User: What is the target, and where does the binder sit on it?

Reply: The target is the antitoxin component of a bacterial toxin-antitoxin system. The site is mostly helical, with a glutamate-rich stretch beside a more hydrophobic patch.

User: Here are the sequences, with a nanobody as the starting binder.

Target: MADDVLLNKVSVIERCMGRVQEEYAGHEDELETNFTRQDAIVLNLLRACEAAIDAAMHLVRVRRLGLPQESRESFALLEKAGVLDGELSVRLQAMVGFRNIAVHDYQKLNLEIVKSILEEGLQDFRRFCEVLTRMA

Starting binder: EVQLVESGGGVVQPGGSLRLSCAASGSIFYIAIMAWYRQAPGKQRELVALIRSSGRIKSADSVKGRFTISRVNAKDTVYLQMNSLRPEDTALYYCYMLLFTREGYEEYWGQGTLVTVSS

In silico complex, binder last:
Amino acid sequence: MADDVLLNKVSVIERCMGRVQEEYAGHEDELETNFTRQDAIVLNLLRACEAAIDAAMHLVRVRRLGLPQESRESFALLEKAGVLDGELSVRLQAMVGFRNIAVHDYQKLNLEIVKSILEEGLQDFRRFCEVLTRMA
Amino acid sequence: EVQLVESGGGVVQPGGSLRLSCAASGSIFYIAIMAWYRQAPGKQRELVALIRSSGRIKSADSVKGRFTISRVNAKDTVYLQMNSLRPEDTALYYCYMLLFTREGYEEYWGQGTLVTVSS
């Protein structure tokens, strides 16, 4: 039986990535001064992070892979179980760090972190969605 | 505990060159940003150059064409090659890194290495 919770989270992540790409592609030079685009990008990255965290926590629970005490541990448990390779696990855990800053300390949010995520981190979400789809 | 160690500062004549290096040590999972900042006496600290994990670079207009930042991803080391040095480049140069560690994303600063450009 397909796991509709995981598939729903995949759909959310993919939609958020589409919105991020719409706001960023072709507009890279104006990002530092266009605060509306910054906010739209950050919001959609946050939503993608939340969906990925929720999916990881769900997968850990239904597969009985352990008891995470915080969001990053879900990805580490998936790695220990062989679901995620180490590189992807570390990069997804770093994304939780980004989410924590954006939710709790938005004024401390470093735009260069956002640019790094836009340059390399979107592929990490896509790789994770592939994992979730296979596990669903 | 993460520590940054800079080296390569010194005294040089105008037109000369120096290469700064900075190495990070400790339990580091991921390095998002490596950068060099500088602070001249009586002035605010300013960005000189930064390099993101993707390899993309941002430099201050005052140093473009003269300074080159680089990193080796397999080593937690960043370099600043400084050419065609001018007296106004005299400053304390700080290594900066934004790192992902067991504690999350954290900013780290080096102690600074002095660059003096004088005739």

How do they meet?

Reply: Every structure and outcome here is a prediction, and none rests on a binding measurement. Numbering runs sequentially along each chain, with no antibody scheme.

In the binder's CDR2, Arg52 forms salt bridges with the target's Glu112 and Glu119, Lys58 pairs with Glu32 and Glu112, and Ser54 hydrogen-bonds to Glu119 and Glu120. Ile33 in CDR1 and Leu50 in CDR2 rest against target Glu112. From CDR3, Leu98, Phe100 and Tyr105 cover a patch that includes the target's Ala94, Phe98, Ile101 and Ile113. Each round's substitutions are made in the running best, initially this binder, and judged against it.

User: The first round puts lysine in place of Phe100 and asparagine in place of Gly104, both in CDR3. What happens?

Reply: The modelled interaction gets much weaker. Phe100 lies against the target's Arg72, Gln93 and Ala94, while Gly104 only grazes Arg72, and the variant has no reliable placement. A positive charge near that arginine could be unwelcome, as could losing glycine's flexibility, but the effects cannot be separated.

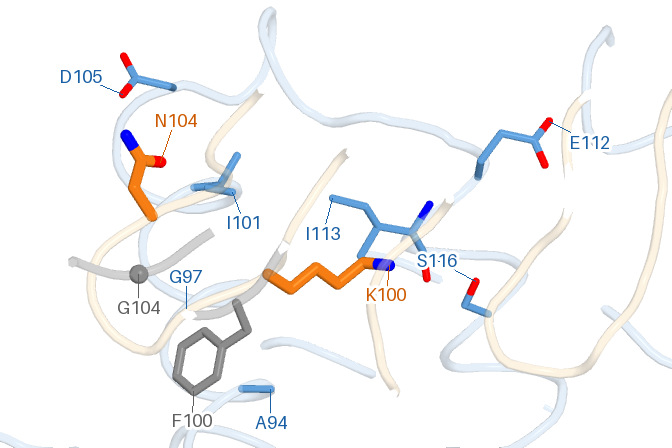
Lysine in place of Phe100 and asparagine in place of Gly104, overlaid on the earlier pose near target Ala94, Ile101 and Ile113, with old side chains gray, new ones orange and target residues blue. Only one of the repeated predictions is pictured each time, with dashes for its possible hydrogen bonds; the text goes by what most predictions agree on, which may be fewer bonds.

User: What about isoleucine in place of Arg56, in CDR2?

Reply: The modelled interaction is essentially unchanged, so the starting binder stays. Arginine leans on the target's Glu119 without a salt bridge, and isoleucine makes the same contact, suggesting that charge matters little here.

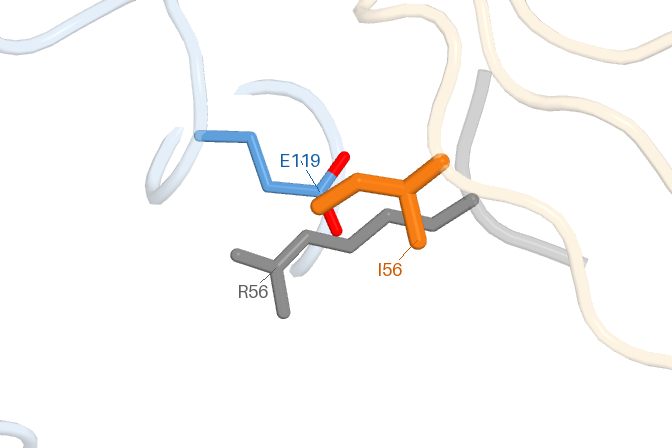
Isoleucine in place of Arg56, with target Glu119.

User: And asparagine in place of Ser54?

Reply: That makes the modelled interaction far weaker. The backbone hydrogen bond to target Glu120 survives, but the bond to Glu119 and the close fit against these glutamates disappear. The binder's Tyr105 also leaves target Ile101. Asparagine may be too large for the space.

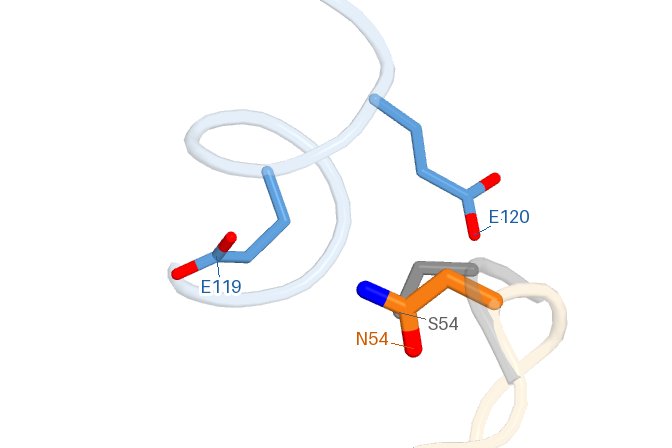
Asparagine in place of Ser54, with target Glu119 and Glu120.

User: How does leucine in place of Ile33 fare?

Reply: The modelled interaction gets weaker. Either side chain rests against the target's Glu112, so the contacts do not explain the loss.

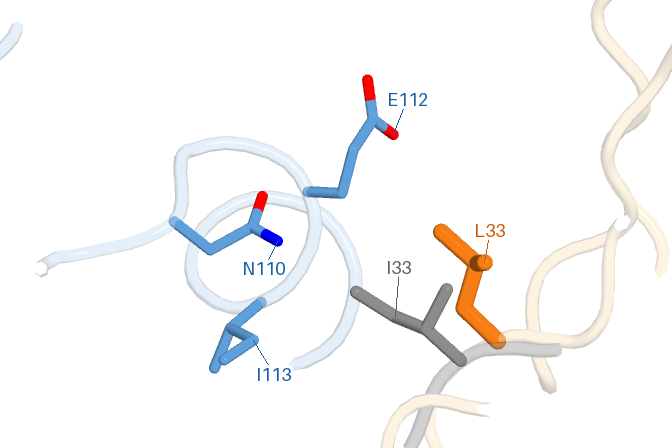
Leucine in place of Ile33, with target Asn110, Glu112 and Ile113.

User: What does arginine in place of Ser53 do in CDR2?

Reply: It weakens the modelled interaction. Serine only brushes the target's Ser116 and Glu120. Arginine reaches Glu120 but also approaches the like charge of target Arg91. Meanwhile, the binder's Ser54 loses Glu120, and Lys58 loses its salt bridge to Glu112. The long, positive side chain seems to unsettle the loop.

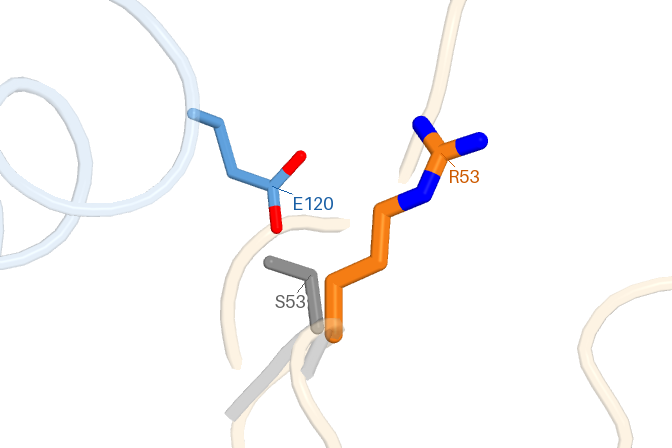
Arginine in place of Ser53 near target Glu120, with the old binder overlaid on the new pose.

User: What about histidine in place of Ser54?

Reply: The modelled interaction becomes much weaker. Serine tucks against the target's Glu119 and Glu120, whereas the histidine variant cannot be placed with confidence. As with asparagine, crowding is a plausible cause.

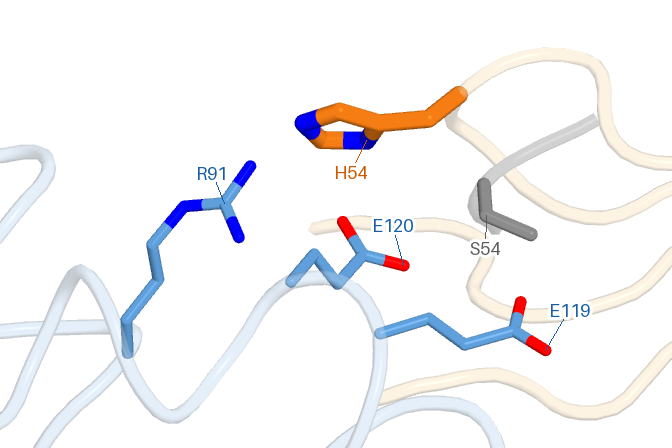
Histidine in place of Ser54, with target Arg91, Glu119 and Glu120.

User: And lysine in place of Arg56?

Reply: There is no appreciable change in the modelled interaction, and the substitution is not kept. Lysine touches target Glu119 just as arginine and isoleucine do, so the position looks tolerant.

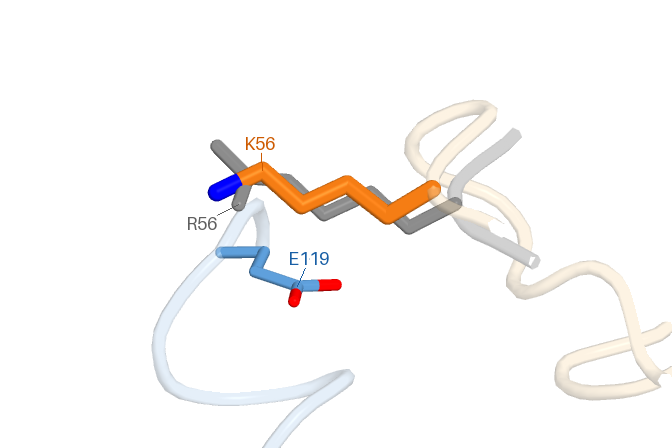
Lysine in place of Arg56, with target Glu119.

User: This round combines histidine in place of Lys58 with phenylalanine in place of Tyr105. What follows?

Reply: A much weaker modelled interaction, with no dependable pose. Histidine is shorter and mostly neutral, a poor stand-in for a lysine bridging the target's Glu32 and Glu112. Phenylalanine retains the ring that lies over target Ala94, Gly97, Phe98 and Ile101 but lacks the hydroxyl. Either substitution, or both, could be responsible.

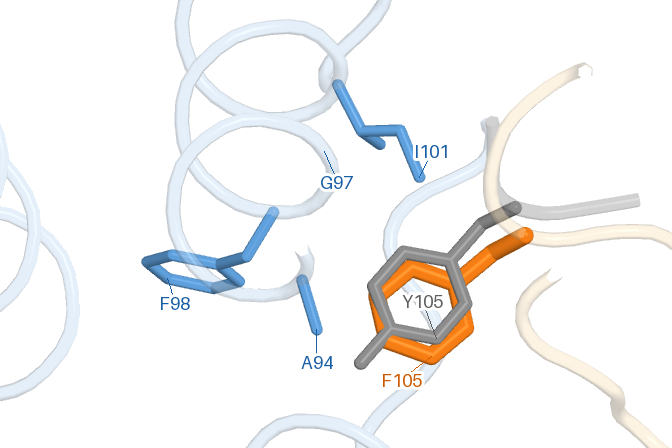
Phenylalanine in place of Tyr105, with target Ala94, Gly97, Phe98 and Ile101.

User: How about lysine in place of Arg52?

Reply: The modelled interaction gets far weaker. Arginine spans the target's Glu112 and Glu119 while lying along Ser116 and the like-charged Lys115. With lysine, the binder's position becomes uncertain. Charge alone appears insufficient, perhaps because spanning these glutamates takes arginine's reach and broad guanidinium group.

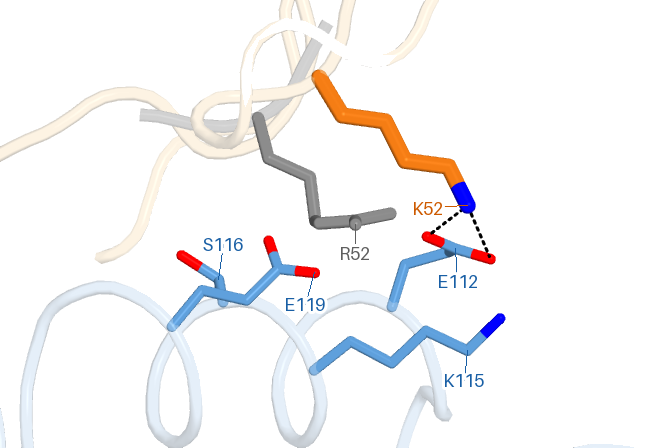
Lysine in place of Arg52, with target Glu112, Lys115, Ser116 and Glu119.

User: What happens with tyrosine in place of Lys58?

Reply: The modelled interaction weakens sharply. The salt bridges to target Glu32 and Glu112 vanish, and tyrosine finds no lasting contact. With this position changed alone, the result suggests that the acidic pair favors a flexible, positive partner.

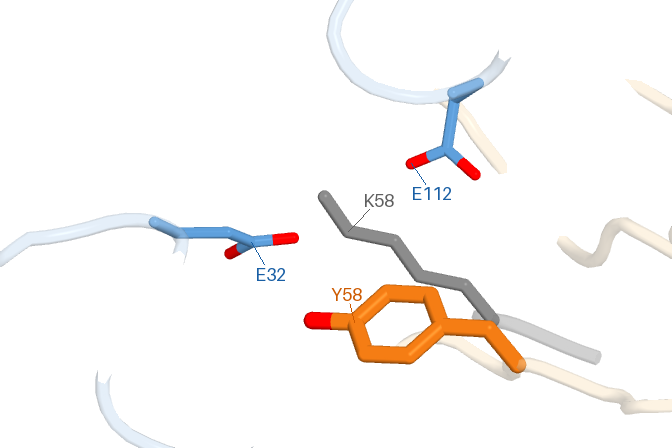
Tyrosine in place of Lys58, with target Glu32 and Glu112.

User: What about valine in place of the binder's Leu98, together with asparagine in place of its Thr101?

Reply: The modelled interaction gets stronger, and this becomes the running best. Valine keeps leucine's contact with target Ile113. Threonine skims target Arg72, while asparagine skims Val90 and Ala94.

More changes elsewhere: the binder's Phe29 meets target Glu87, Ile33 reaches Ile113, and Arg102 forms a salt bridge with Glu79. In exchange, the binder's Phe100 leaves Gln93, and Tyr105 leaves Ala94 and Gly97. The loops may be settling into a better fit, though neither substitution can be credited alone.

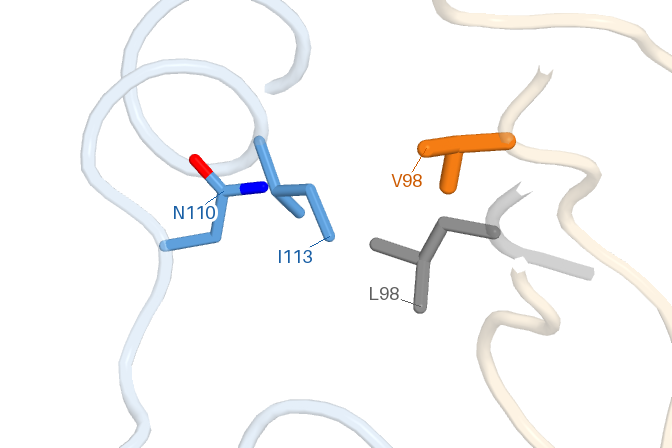
Valine in place of Leu98, with target Asn110 and Ile113.

User: On that running best, what does histidine in place of Arg52 do?

Reply: It leaves the modelled interaction weaker. Histidine hydrogen-bonds to target Glu112 and stays against Lys115 and Ser116, but the position's salt bridges are gone. The binder's Arg56 now pairs with Glu112, possibly compensating in part, though it nears the positive Lys115. Binder residues Phe29, Ser54 and Arg102 also lose contacts.

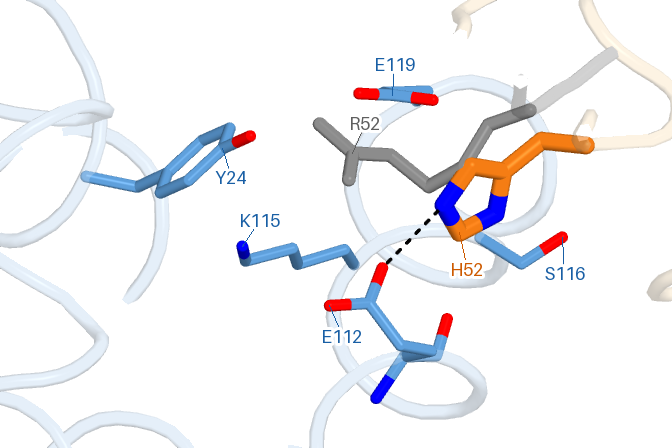
Histidine in place of Arg52, with target Glu112, Lys115, Ser116 and Glu119.

User: And aspartate in place of Ile33?

Reply: The modelled interaction is much weaker. Isoleucine sits against the target's Glu112 and Ile113, and the aspartate variant has no trustworthy pose. A carboxylate would probably repel the glutamate and offer the hydrophobic neighbor little.

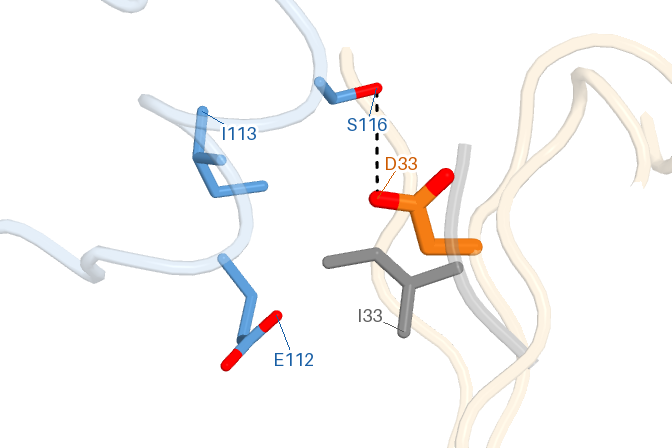
Aspartate in place of Ile33, with target Glu112, Ile113 and Ser116.

User: How does glutamate in place of Phe29 fare alongside leucine in place of Arg52?

Reply: Together they greatly weaken the modelled interaction, leaving the pose unresolved. In CDR1, Phe29 lies against target Glu87, Val90 and Arg91, and glutamate swaps its ring for a charge. Leucine cannot form Arg52's salt bridges. That loss might suffice, so the pair says little about position 29.

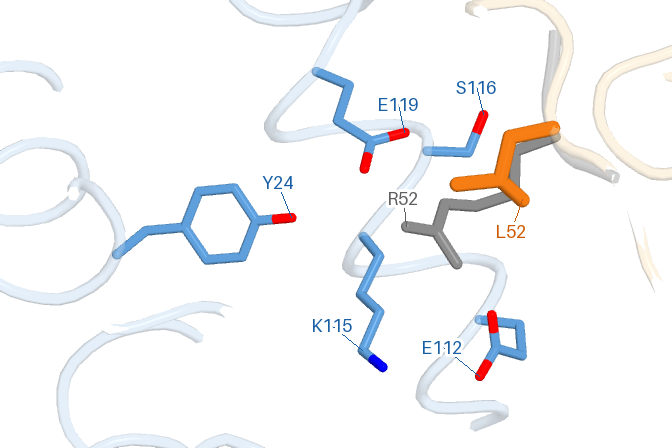
Leucine in place of Arg52, overlaid on the earlier pose with target Glu112, Lys115, Ser116 and Glu119.

User: What about threonine in place of Arg52, on its own?

Reply: The modelled interaction gets far weaker. Threonine makes only glancing contact with target Ser116, the salt bridges disappear, and the binder's Ser54 no longer nestles against Glu119. A short, neutral side chain apparently cannot cover the gap between the glutamates.

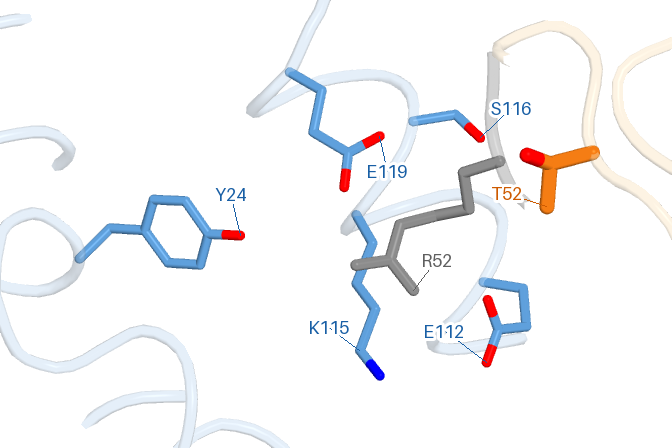
Threonine in place of Arg52, with target Glu112, Ser116 and Glu119.

User: And alanine in place of Ser54?

Reply: The modelled interaction holds about level, so serine stays. Alanine loses the hydrogen bonds to target Glu119 and Glu120 but still fits against them. Set beside asparagine and histidine, this suggests that small size matters more here than hydrogen bonding.

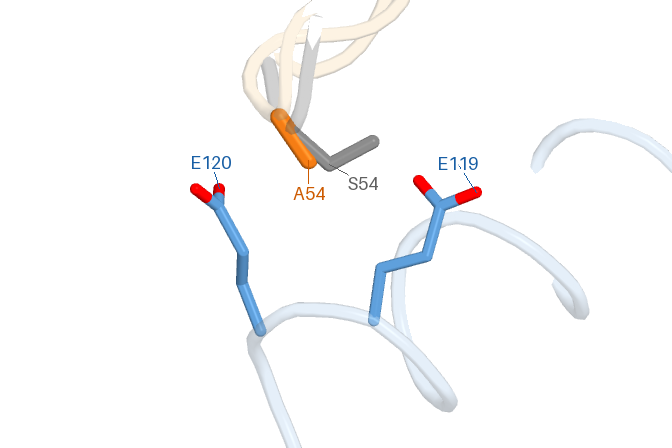
Alanine in place of Ser54, with target Glu119 and Glu120.

User: What does tyrosine in place of Phe100 do?

Reply: It strengthens the modelled interaction and is carried forward. In the running best, phenylalanine touches target Ala94. Tyrosine keeps that contact and also lies against Arg91 and hydrogen-bonds to it, which plausibly outweighs the binder's Arg56 slipping off Glu119.

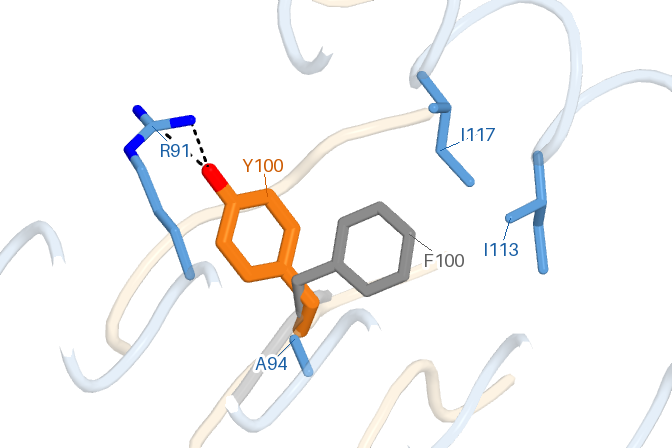
Tyrosine in place of Phe100, with target Arg91, Ala94, Ile113 and Ile117.

User: And isoleucine in place of that Tyr100?

Reply: The modelled interaction gets stronger again, making this the running best. Isoleucine gives up target Arg91 and Ala94 and settles against the hydrophobic Phe98 and Ile113. CDR1 rearranges too: the binder's Phe29 gains a backbone hydrogen bond to Arg91, Ile31 meets that same arginine, and Tyr30 takes over Val90 from Phe29. Tyr30 loses a hydrogen bond to target Glu120, and Ile33 leaves Ile113.

Tyrosine and isoleucine thus seem to help by different routes, with the smaller side chain perhaps leaving CDR1 room to engage Arg91.

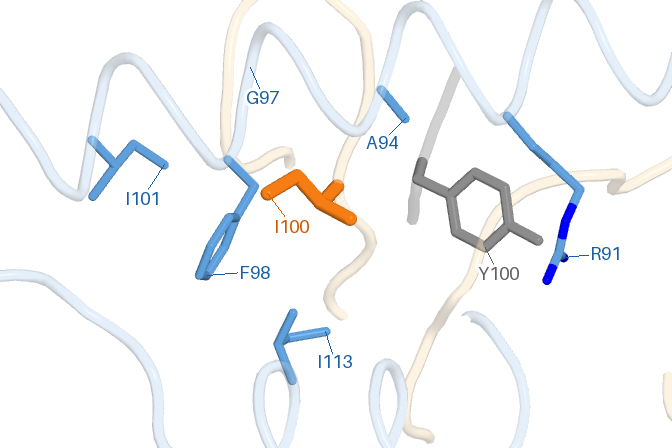
Isoleucine in place of Tyr100, with target Arg91, Ala94, Phe98 and Ile113.

User: Which design is best overall?

Reply: The one carrying valine in place of Leu98, isoleucine in place of Phe100 and asparagine in place of Thr101, all in CDR3. Its modelled interaction is much stronger than the starting binder's, and its interface is predicted with confidence.

Final binder: EVQLVESGGGVVQPGGSLRLSCAASGSIFYIAIMAWYRQAPGKQRELVALIRSSGRIKSADSVKGRFTISRVNAKDTVYLQMNSLRPEDTALYYCYMVLINREGYEEYWGQGTLVTVSS

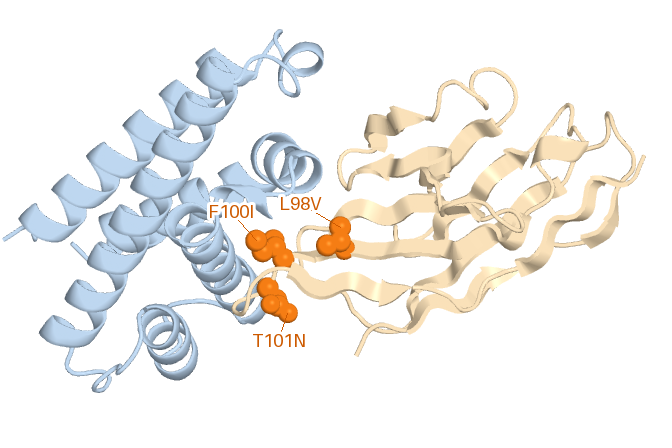
The whole final complex, with the target pale blue, the binder pale orange and side chains that differ from the start as orange spheres.

User: What does this target want from a binder?

Reply: At the acidic stretch, the predictions favor precisely placed positive charges: binder Arg52 between target Glu112 and Glu119, and binder Lys58 between Glu32 and Glu112. They favor a small residue at binder position 54, either serine or alanine, and isoleucine at 33. Position 56 tolerates lysine or isoleucine in the starting binder, although its arginine pairs with target Glu28 and Glu119 in the final model.

At the hydrophobic patch, they favor isoleucine at binder position 100, against target Phe98 and Ile113, with tyrosine also preferred over phenylalanine. The binder's Val98 and Asn101 are supported only as a pair. Around them, binder Tyr105 covers target Ile101 and Leu109, Arg102 and Glu103 engage target Arg72, and CDR1 meets Val90 and Arg91, though these contacts are not tested individually.

The predictions argue against replacing the binder's Arg52, even with lysine, and against tyrosine at 58, larger side chains at 54, arginine at 53, and leucine or especially aspartate at 33.